# A Nanobody on the Helix and Strand Surface of a Dabb Family Protein

The target is a Dabb family protein from Bacteroidota; the name abbreviates "dimeric alpha/beta barrel". The binder, a nanobody, covers a patch where a helix, a short loop and a strand meet. The helix offers V71, V74, Q75, W78, L79 and K80, the loop V82, and the strand T83, D84, F85, L86 and E87. The patch is thus largely greasy, with charge at K80, D84 and E87. Every structure and every verdict on binding given here is computed, not measured.

Target sequence: MVIFNLPYQEGSVEARTFLEDGTRILTAIPVVRNFQAFKQVSKKNDFQYGFSMVFANQDDYDIYNQHPDHVAFVQERWLKEVTDFLEIDLNRHH

Starting nanobody sequence: EVQLVESGGGVVQPGGSLRLSCVASRIGYRLGEVAWYRQTPGNQRDWLATINTYDLTAYADSVKGRFTVSRDNAKNTVYLQMNSLRPEDTALYYCRDRNSGYWGQGTLVTVSS

Computed backbone of the complex, before any changes:
């Protein structure tokens, strides 16, 4: 899961387009499961949005991380538009 | 407290080159996804370039082809190589770790004939 900020006003075309493009591109990667885009609503931090996804195991995450469409999204969109972020990666507690 | 520290600024002639460095003040702090910005008096900070932990990079159109961001993980250092410098590149240059939000204090670059 990642929570992040964009440099655009909330509700702007630019902000909505980023979220829609991220959802479309990343959901299409076969190993990505349960992709969701969120507005972050906790008052305990200053992040605006979130992306969430699930992987069956570490190997599937590695496939995602190296997938050409993920790499292109990172290089063409994420690195240019996201101003700050916090990533939280979780496994089930046994 | 962690501070980022920029260095390598100075005065150069147009067409010249400089290499900026970005390090963390605390030993053991690992730089994440680092971005370079610059600021002129009375203006907001402008994004220039970003490098992530997998060496993927992105550049603003204003500096693409002239500036190169790189990292040396063994030294925990991010660099900005600035070539073909112009008077409009005169600014205070900052690095920021986007994964934590930490900033540096800035290093001054002056391009003057």
């Amino acid at each position: 899961m990642v929570i992040f900020n964009l440099p655009y006003q909330e509700g702007s075309v630019e902000a909505r387009t980023f979220l829609e493009d991220g959802t479309r591109i990343l959901t299409a990667i076969p190993v990505v499961r349960n992709f969701q885009a969120f507005k972050q609503v906790s008052k305990k931090n200053d992040f605006q949005y979130g992306f969430s996804m699930v992987f069956a195991n570490q190997d599937d995450y590695d496939i995602y991380n190296q997938h050409p469409d993920h790499v292109a999204f990172v290089q063409e969109r994420w690195l240019k538009e996201v101003t700050d972020f916090l990533e939280i990666d979780l496994n089930r507690h046994h | 407290e962690v501070q980022l520290v920029e260095s390598g600024g100075g005065v150069v002639q147009p067409g010249g080159s400089l290499r900026l460095s970005c390090v963390a003040s605390r030993i053991g702090y690992r730089l994440g996804e680092v971005a370079w910005y610059r600021q002129t008096p009375g203006n907001q900070r402008d994004w220039l370039a970003t490098i992530n932990t997998y060496d993927l990079t992105a550049y603003a159109d204003s500096v693409k082809g002239r500036f190169t961001v790189s990292r040396d993980n063994a030294k925990n250092t991010v660099y900005l190589q600035m070539n073909s410098l112009r008077p409009e590149d005169t600014a205070l240059y900052y690095c920021r770790d986007r994964n934590s939000g930490y900033w540096g204090q800035g290093t001054l670059v002056t391009v003057s004939s």

Binder residues are numbered sequentially along this chain, not by an antibody scheme. In the starting model, CDR2 lies along the helix: T50 and A58 meet L79, L56 sits against V71 and V74, and the backbone of T57 hydrogen-bonds to Q75. W47, in the framework, rests on K80. CDR3 covers the strand through R96, R98 and N99, while E33 of CDR1 contacts L79 and F85. This design is the first reference.

1. The first design combines E33Q, Y54A, R98K and N99P. In the reference, E33 packs against target L79 and F85, Y54 against N65, and N99 against F85. R98 hydrogen-bonds through its side chain to the backbone of L79 and V82, and pairs backbone to backbone with F85. The design is predicted to weaken binding greatly, and the reference stays. The model gives no dependable placement, so new contacts cannot be read. Proline's rigidity may disturb CDR3, but the four substitutions are not separated.

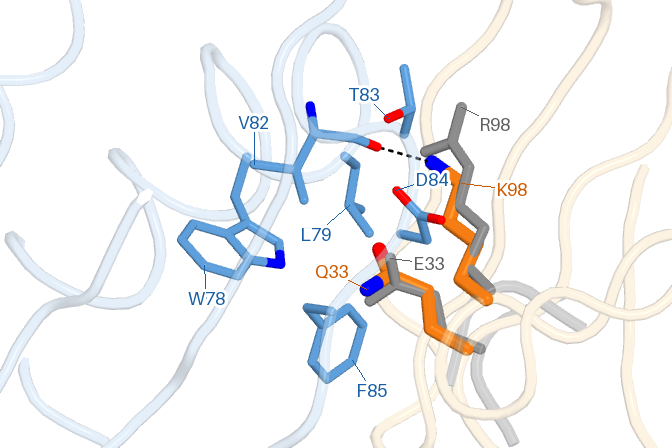
R98K and E33Q near target residues W78, L79, V82, T83, D84 and F85, with the old side chains gray, the new ones orange and the target blue. In every panel, a dashed line is a polar contact in that particular model; the discussion ignores those that don't recur across predictions.

2. E33Q is now made alone, in CDR1, where E33 lies against target L79 and F85. The design is inferior by the score, and the reference is kept. Q33 holds both contacts, and R96 even gains a hydrogen bond to the backbone of T83. The contacts therefore do not explain the loss; the removal of a negative charge is one possible reason.

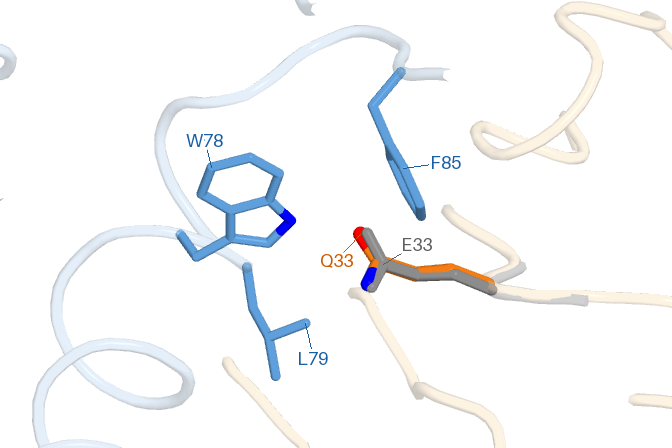
E33Q beside target residues W78, L79 and F85.

3. T50L changes a CDR2 residue that packs on target L79 and hydrogen-bonds to its backbone. The substitution is predicted to be highly deleterious, so T50 remains in the reference. No reliable pose emerges for L50. Leucine has no side-chain group able to make the hydrogen bond, which probably contributes.

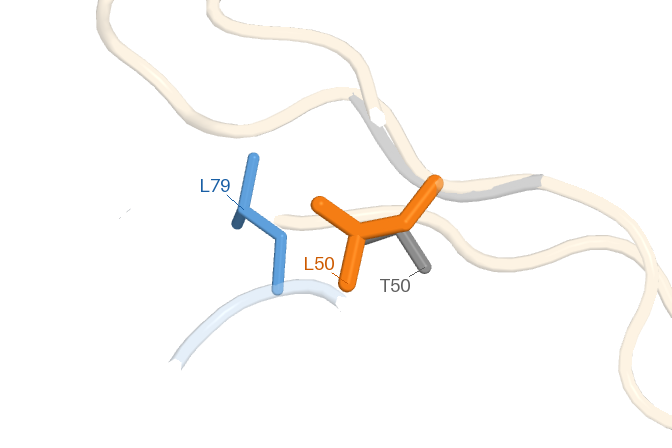
T50L near target residue L79, with the variant laid onto the earlier design's pose.

4. L56F replaces a CDR2 leucine that nestles against target V71 and V74 on the helix. It is predicted to diminish binding severely, and the reference does not change. F56 still meets V71 but exchanges V74 for Q75, and the neighboring T57 loses its backbone hydrogen bond to Q75. The larger aromatic ring probably fits this site less well than leucine.

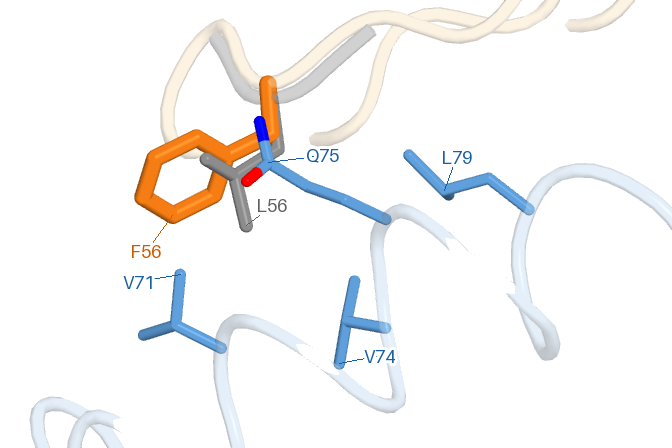
L56F near target residues V71, V74, Q75 and L79.

5. E33L and Y54F are made together. E33 contacts target L79 and F85, while Y54, in CDR2, packs on N65. By the score this design is far inferior, and neither substitution is kept. The model does not settle on a trustworthy interface. Leucine removes the charge at position 33, which may matter as it may for E33Q, but the share due to Y54F is unknown.

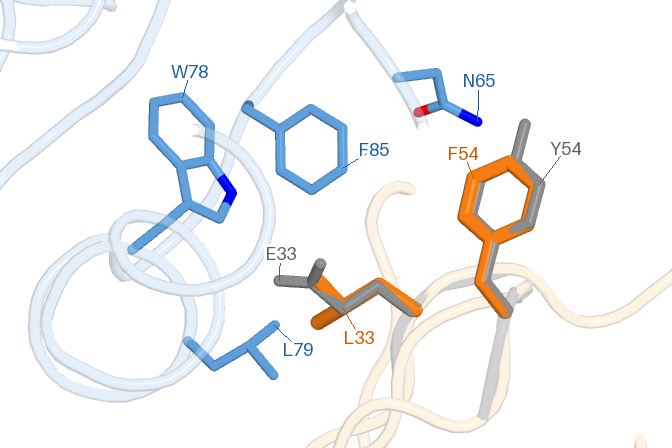
E33L and Y54F near target residues N65, W78, L79 and F85, with the variant laid onto the earlier design's pose.

6. R98K and S100G both fall in CDR3. R98 bonds to the backbone of target L79 and V82, packs on T83 and F85, and pairs with F85 through its backbone; S100 has no steady target contact. The pair is predicted to strengthen binding, and the design becomes the new reference. K98 preserves the hydrogen bonds and adds packing on V82. G100 gains a backbone pairing with F85, and R96 a hydrogen bond to the backbone of T83. Glycine's flexibility may help the loop to settle, though the two effects are not isolated.

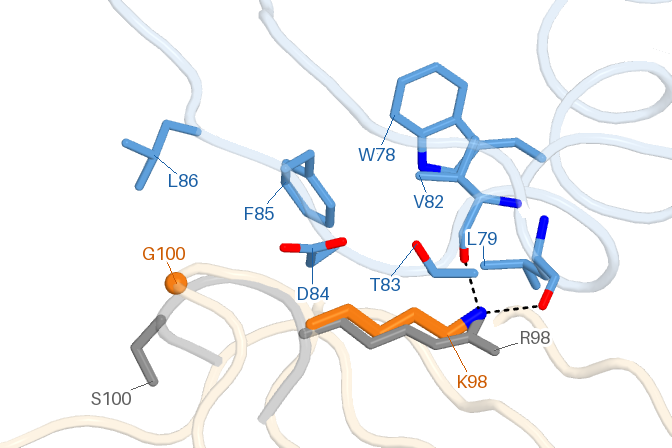
R98K and S100G near target residues W78, L79, V82, T83, D84, F85 and L86.

7. E33H and K98I alter two residues that both touch target F85. E33 also packs on L79, and K98 reaches the backbone of L79 and V82. The design is predicted to be strongly deleterious, and the reference stands. H33 retains its packing, but I98 keeps only its packing on and backbone pairing with F85, and R96 no longer packs on D84. Isoleucine cannot replace lysine's side-chain hydrogen bonds, a likely part of the loss.

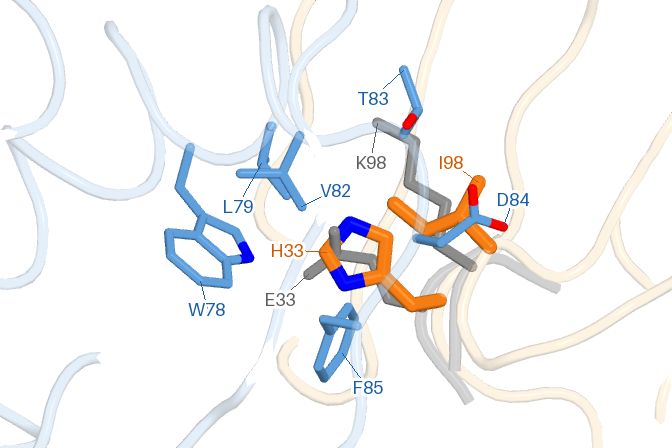
K98I and E33H near target residues W78, L79, V82, T83, D84 and F85.

8. N52D joins K98Q. N52, in CDR2, makes only slight contact with target V74 and L79, whereas K98 bonds to the backbone of L79 and V82 and packs on V82, T83 and F85. Together they are predicted to weaken binding, and the reference is retained. D52 changes little in its contacts. Q98 bonds to the backbone of T83 instead, losing its hold on L79 and V82. Glutamine's shorter, uncharged side chain may suit this spot less well, but N52D could also contribute.

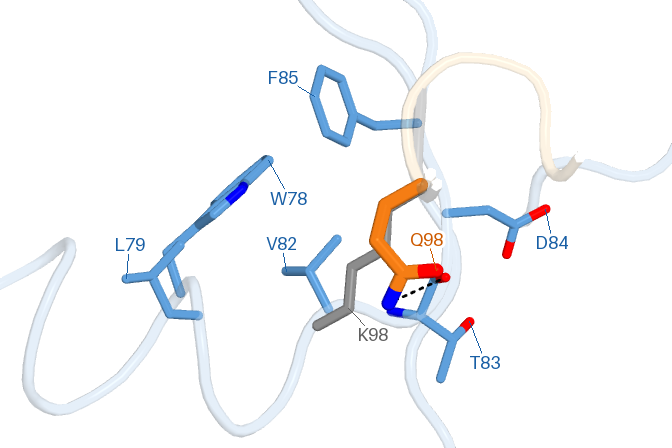
K98Q near target residues W78, L79, V82, T83, D84 and F85.

9. A58P and N99R affect separate loops: A58, in CDR2, packs on target L79 and K80, and N99, in CDR3, on F85. The design is much inferior by the score, leaving the reference as it was. No confident arrangement of P58 or R99 is available. Proline may stiffen CDR2 unfavorably, though the blame cannot be divided between the two.

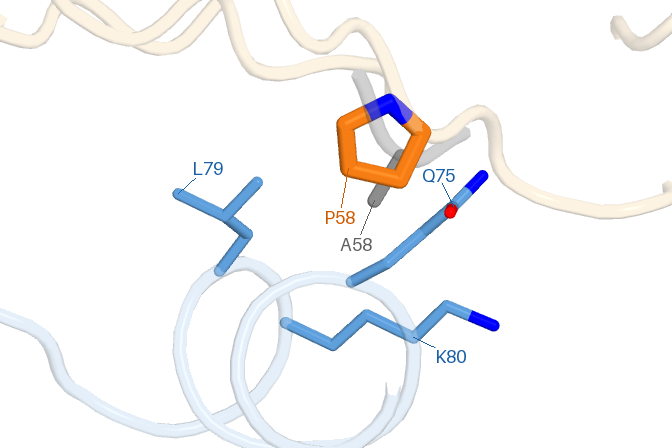
A58P near target residues Q75, L79 and K80.

10. G32D puts an acidic side chain in CDR1, where G32 has no steady contact with the target. It is predicted to be beneficial, and D32 enters the reference. D32 itself only grazes target F85, but the adjacent E33 gains a hydrogen bond to W78. That bond is the clearest visible change and may account for part of the gain.

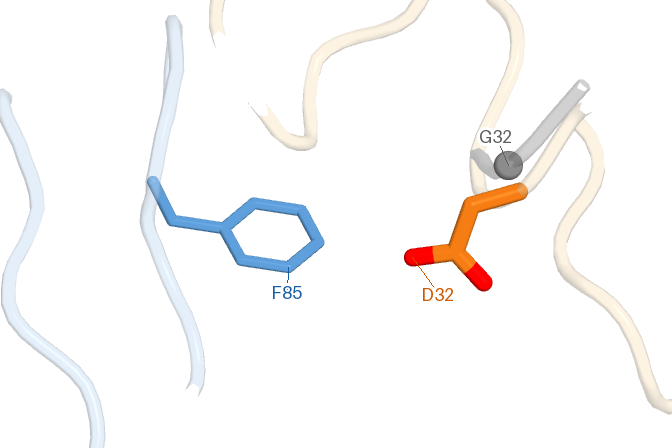
G32D near target residue F85.

11. V34I, Y54A, R96K and N99L are combined. V34 has no steady target contact; Y54 packs on and hydrogen-bonds to target N65. R96 forms a salt bridge with D84 and bonds to the backbone of T83, and N99 packs on F85. The set is predicted to boost binding, and all four substitutions pass into the reference. A54 leaves N65, and K96 keeps the T83 bond without the salt bridge. L99 covers both F85 and L86, while N52 now packs on L79. Leucine's greasy side chain plausibly suits those strand residues, but the credit remains shared.

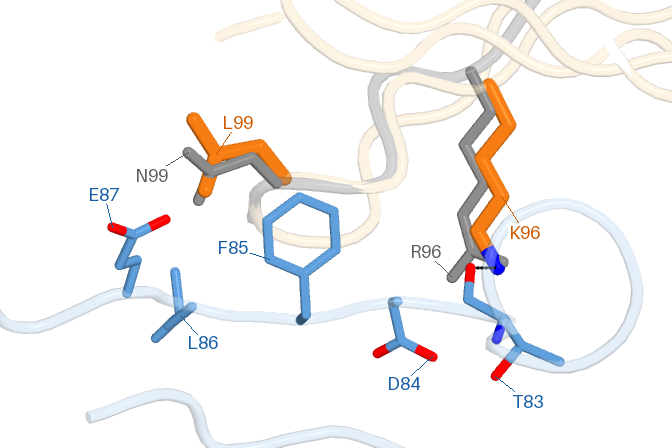
N99L and R96K near target residues T83, D84, F85, L86 and E87.

12. T50N and L56M change two CDR2 residues that face the helix: T50 packs on target L79 and bonds to its backbone, and L56 packs on V71 and V74. The pair is predicted to diminish binding sharply, so both original residues stay. The modelled interface is too uncertain to interpret. Asparagine can hydrogen-bond, but its different size and shape may not suit threonine's place; the effect of L56M is not separable.

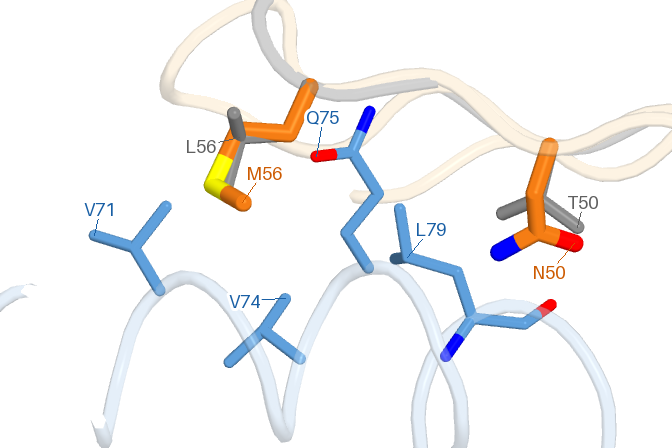
L56M and T50N near target residues V71, V74, Q75 and L79, with the variant laid onto the earlier design's pose.

13. T57M replaces a CDR2 residue whose backbone hydrogen-bonds to target Q75. It is predicted to be neutral, and the reference keeps T57. M57 makes the same backbone bond. Because this contact does not use the side chain, the site probably tolerates the exchange.

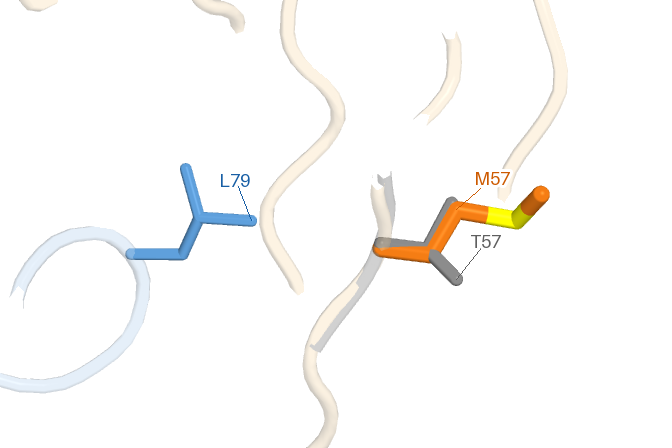
T57M near target residue L79.

14. D32G, K96R, K98R and L99N restore four starting residues at once. D32 grazes target F85, K96 bonds to the backbone of T83, K98 to that of L79 and V82, and L99 packs on F85 and L86. The design is predicted to weaken binding, and the reference holds. R96 regains its salt bridge with D84, and R98 keeps its hydrogen bonds but loses packing on V82. N99 touches F85 but not L86, perhaps because asparagine is more polar than leucine.

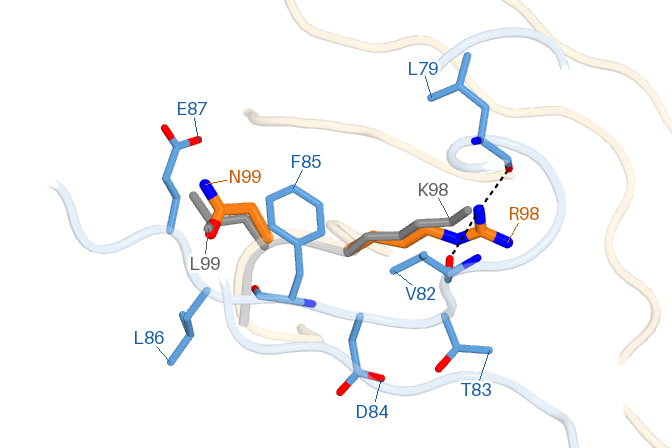
K98R and L99N near target residues L79, V82, T83, D84, F85, L86 and E87.

15. D32G, K96R, L99T and G100S affect CDR1 and CDR3. In the reference, D32 brushes target F85, K96 bonds to the backbone of T83, L99 spans F85 and L86, and G100 pairs with F85 through its backbone. The design is far inferior by the score and is not carried forward. R96 forms the D84 salt bridge, yet T99 loses L86 and S100 loses its pairing. Threonine's smaller side chain offers less greasy surface, one plausible factor among four.

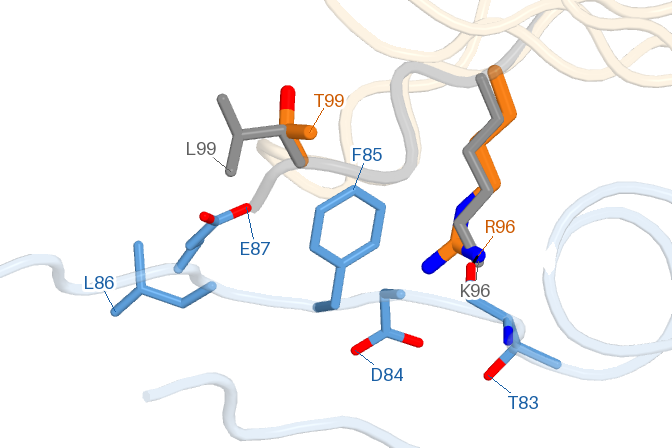
K96R and L99T near target residues T83, D84, F85, L86 and E87.

16. K96R, K98R, L99N and G100S all lie in CDR3, where K96 and K98 bond to target backbone, L99 packs on F85 and L86, and G100 pairs with F85. Together they are predicted to be severely deleterious, and the reference is unchanged. The salt bridge with D84 returns, but N99 loses L86, S100 loses the F85 pairing, and N52 no longer packs on L79. The lost contacts probably outweigh the added charge pair.

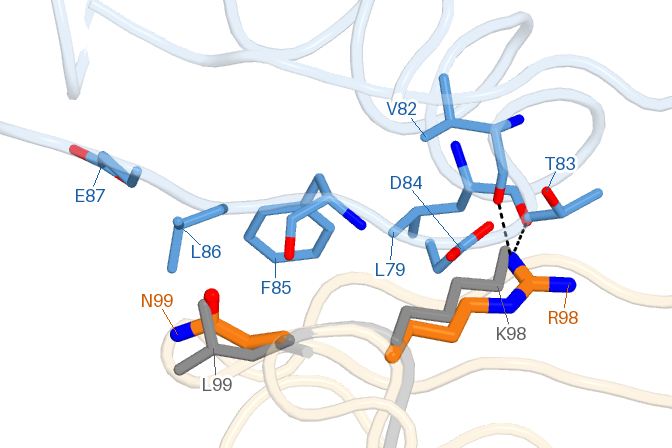
K98R and L99N near target residues L79, V82, T83, D84, F85, L86 and E87.

17. I34V, K96R, L99K and G100Y are made together. I34 has no steady target contact, K96 bonds to the backbone of T83, L99 packs on F85 and L86, and G100 pairs with F85. The design is predicted to reduce binding greatly, and the reference is kept. R96 recovers its D84 salt bridge, but K99 merely skims F85, and Y100 packs on L86 in place of the backbone pairing. A charged lysine is likely a poor match for the greasy surface that L99 covers.

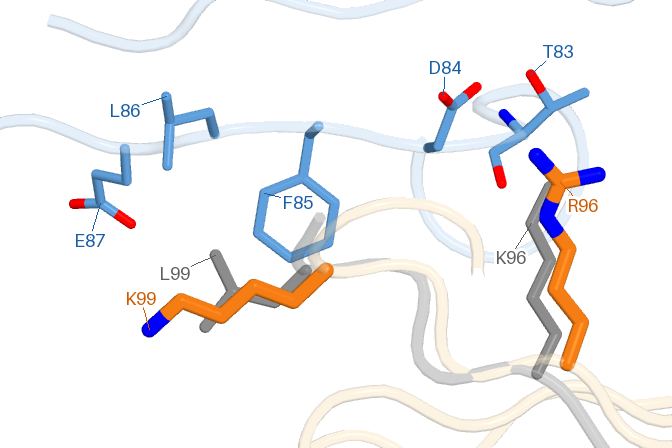
K96R and L99K near target residues T83, D84, F85, L86 and E87.

The best design overall is therefore the one from paragraph 11. It carries G32D, V34I, Y54A, R96K, R98K, N99L and S100G, and is predicted to bind far more strongly than the starting nanobody.

Best design sequence: EVQLVESGGGVVQPGGSLRLSCVASRIGYRLDEIAWYRQTPGNQRDWLATINTADLTAYADSVKGRFTVSRDNAKNTVYLQMNSLRPEDTALYYCKDKLGGYWGQGTLVTVSS

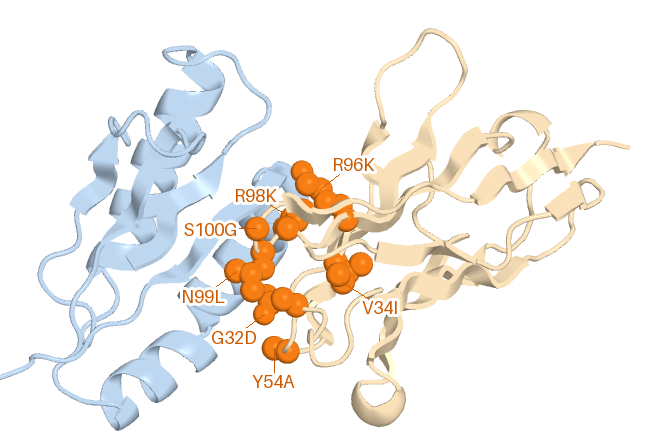
The whole final complex, with the target pale blue, the binder pale orange, and the side chains that differ from the start shown as orange spheres.

What this target wants, according to the predictions, is a close match to both helix and strand. On the helix side, they favor T50, which bonds to the backbone of L79, and L56, which packs on V71 and V74. T50L and L56F each fail alone; T50N and L56M fail only as a pair, so their separate costs are unknown. Position 57 contributes through its backbone and tolerates methionine. A small alanine at 58 fits beside L79 and K80, while proline there is doubtful, having been tried only with N99R.

In CDR1, the predictions favor acidic residues at 32 and 33. G32D helps alone and E33Q hurts alone; leucine and histidine at 33 appear only in losing combinations.

On the strand side, they favor a long, basic side chain at 98 that can reach the backbone of L79 and V82. Lysine belongs to the best design, but its advantage over arginine is never isolated. Leucine at 99 suits F85 and L86, and glycine at 100 accompanies a backbone pairing with F85; the polar, charged or bulky replacements tried at these sites lose, though always in company. At 96, the salt bridge with D84 does not by itself secure a good result, and lysine is acceptable without it. Contact with N65 through position 54 also appears dispensable. The main things to avoid are losing the polar reach of 50 and 98, crowding the site of L56, and giving up greasy cover over F85 and L86 for one more charge pair.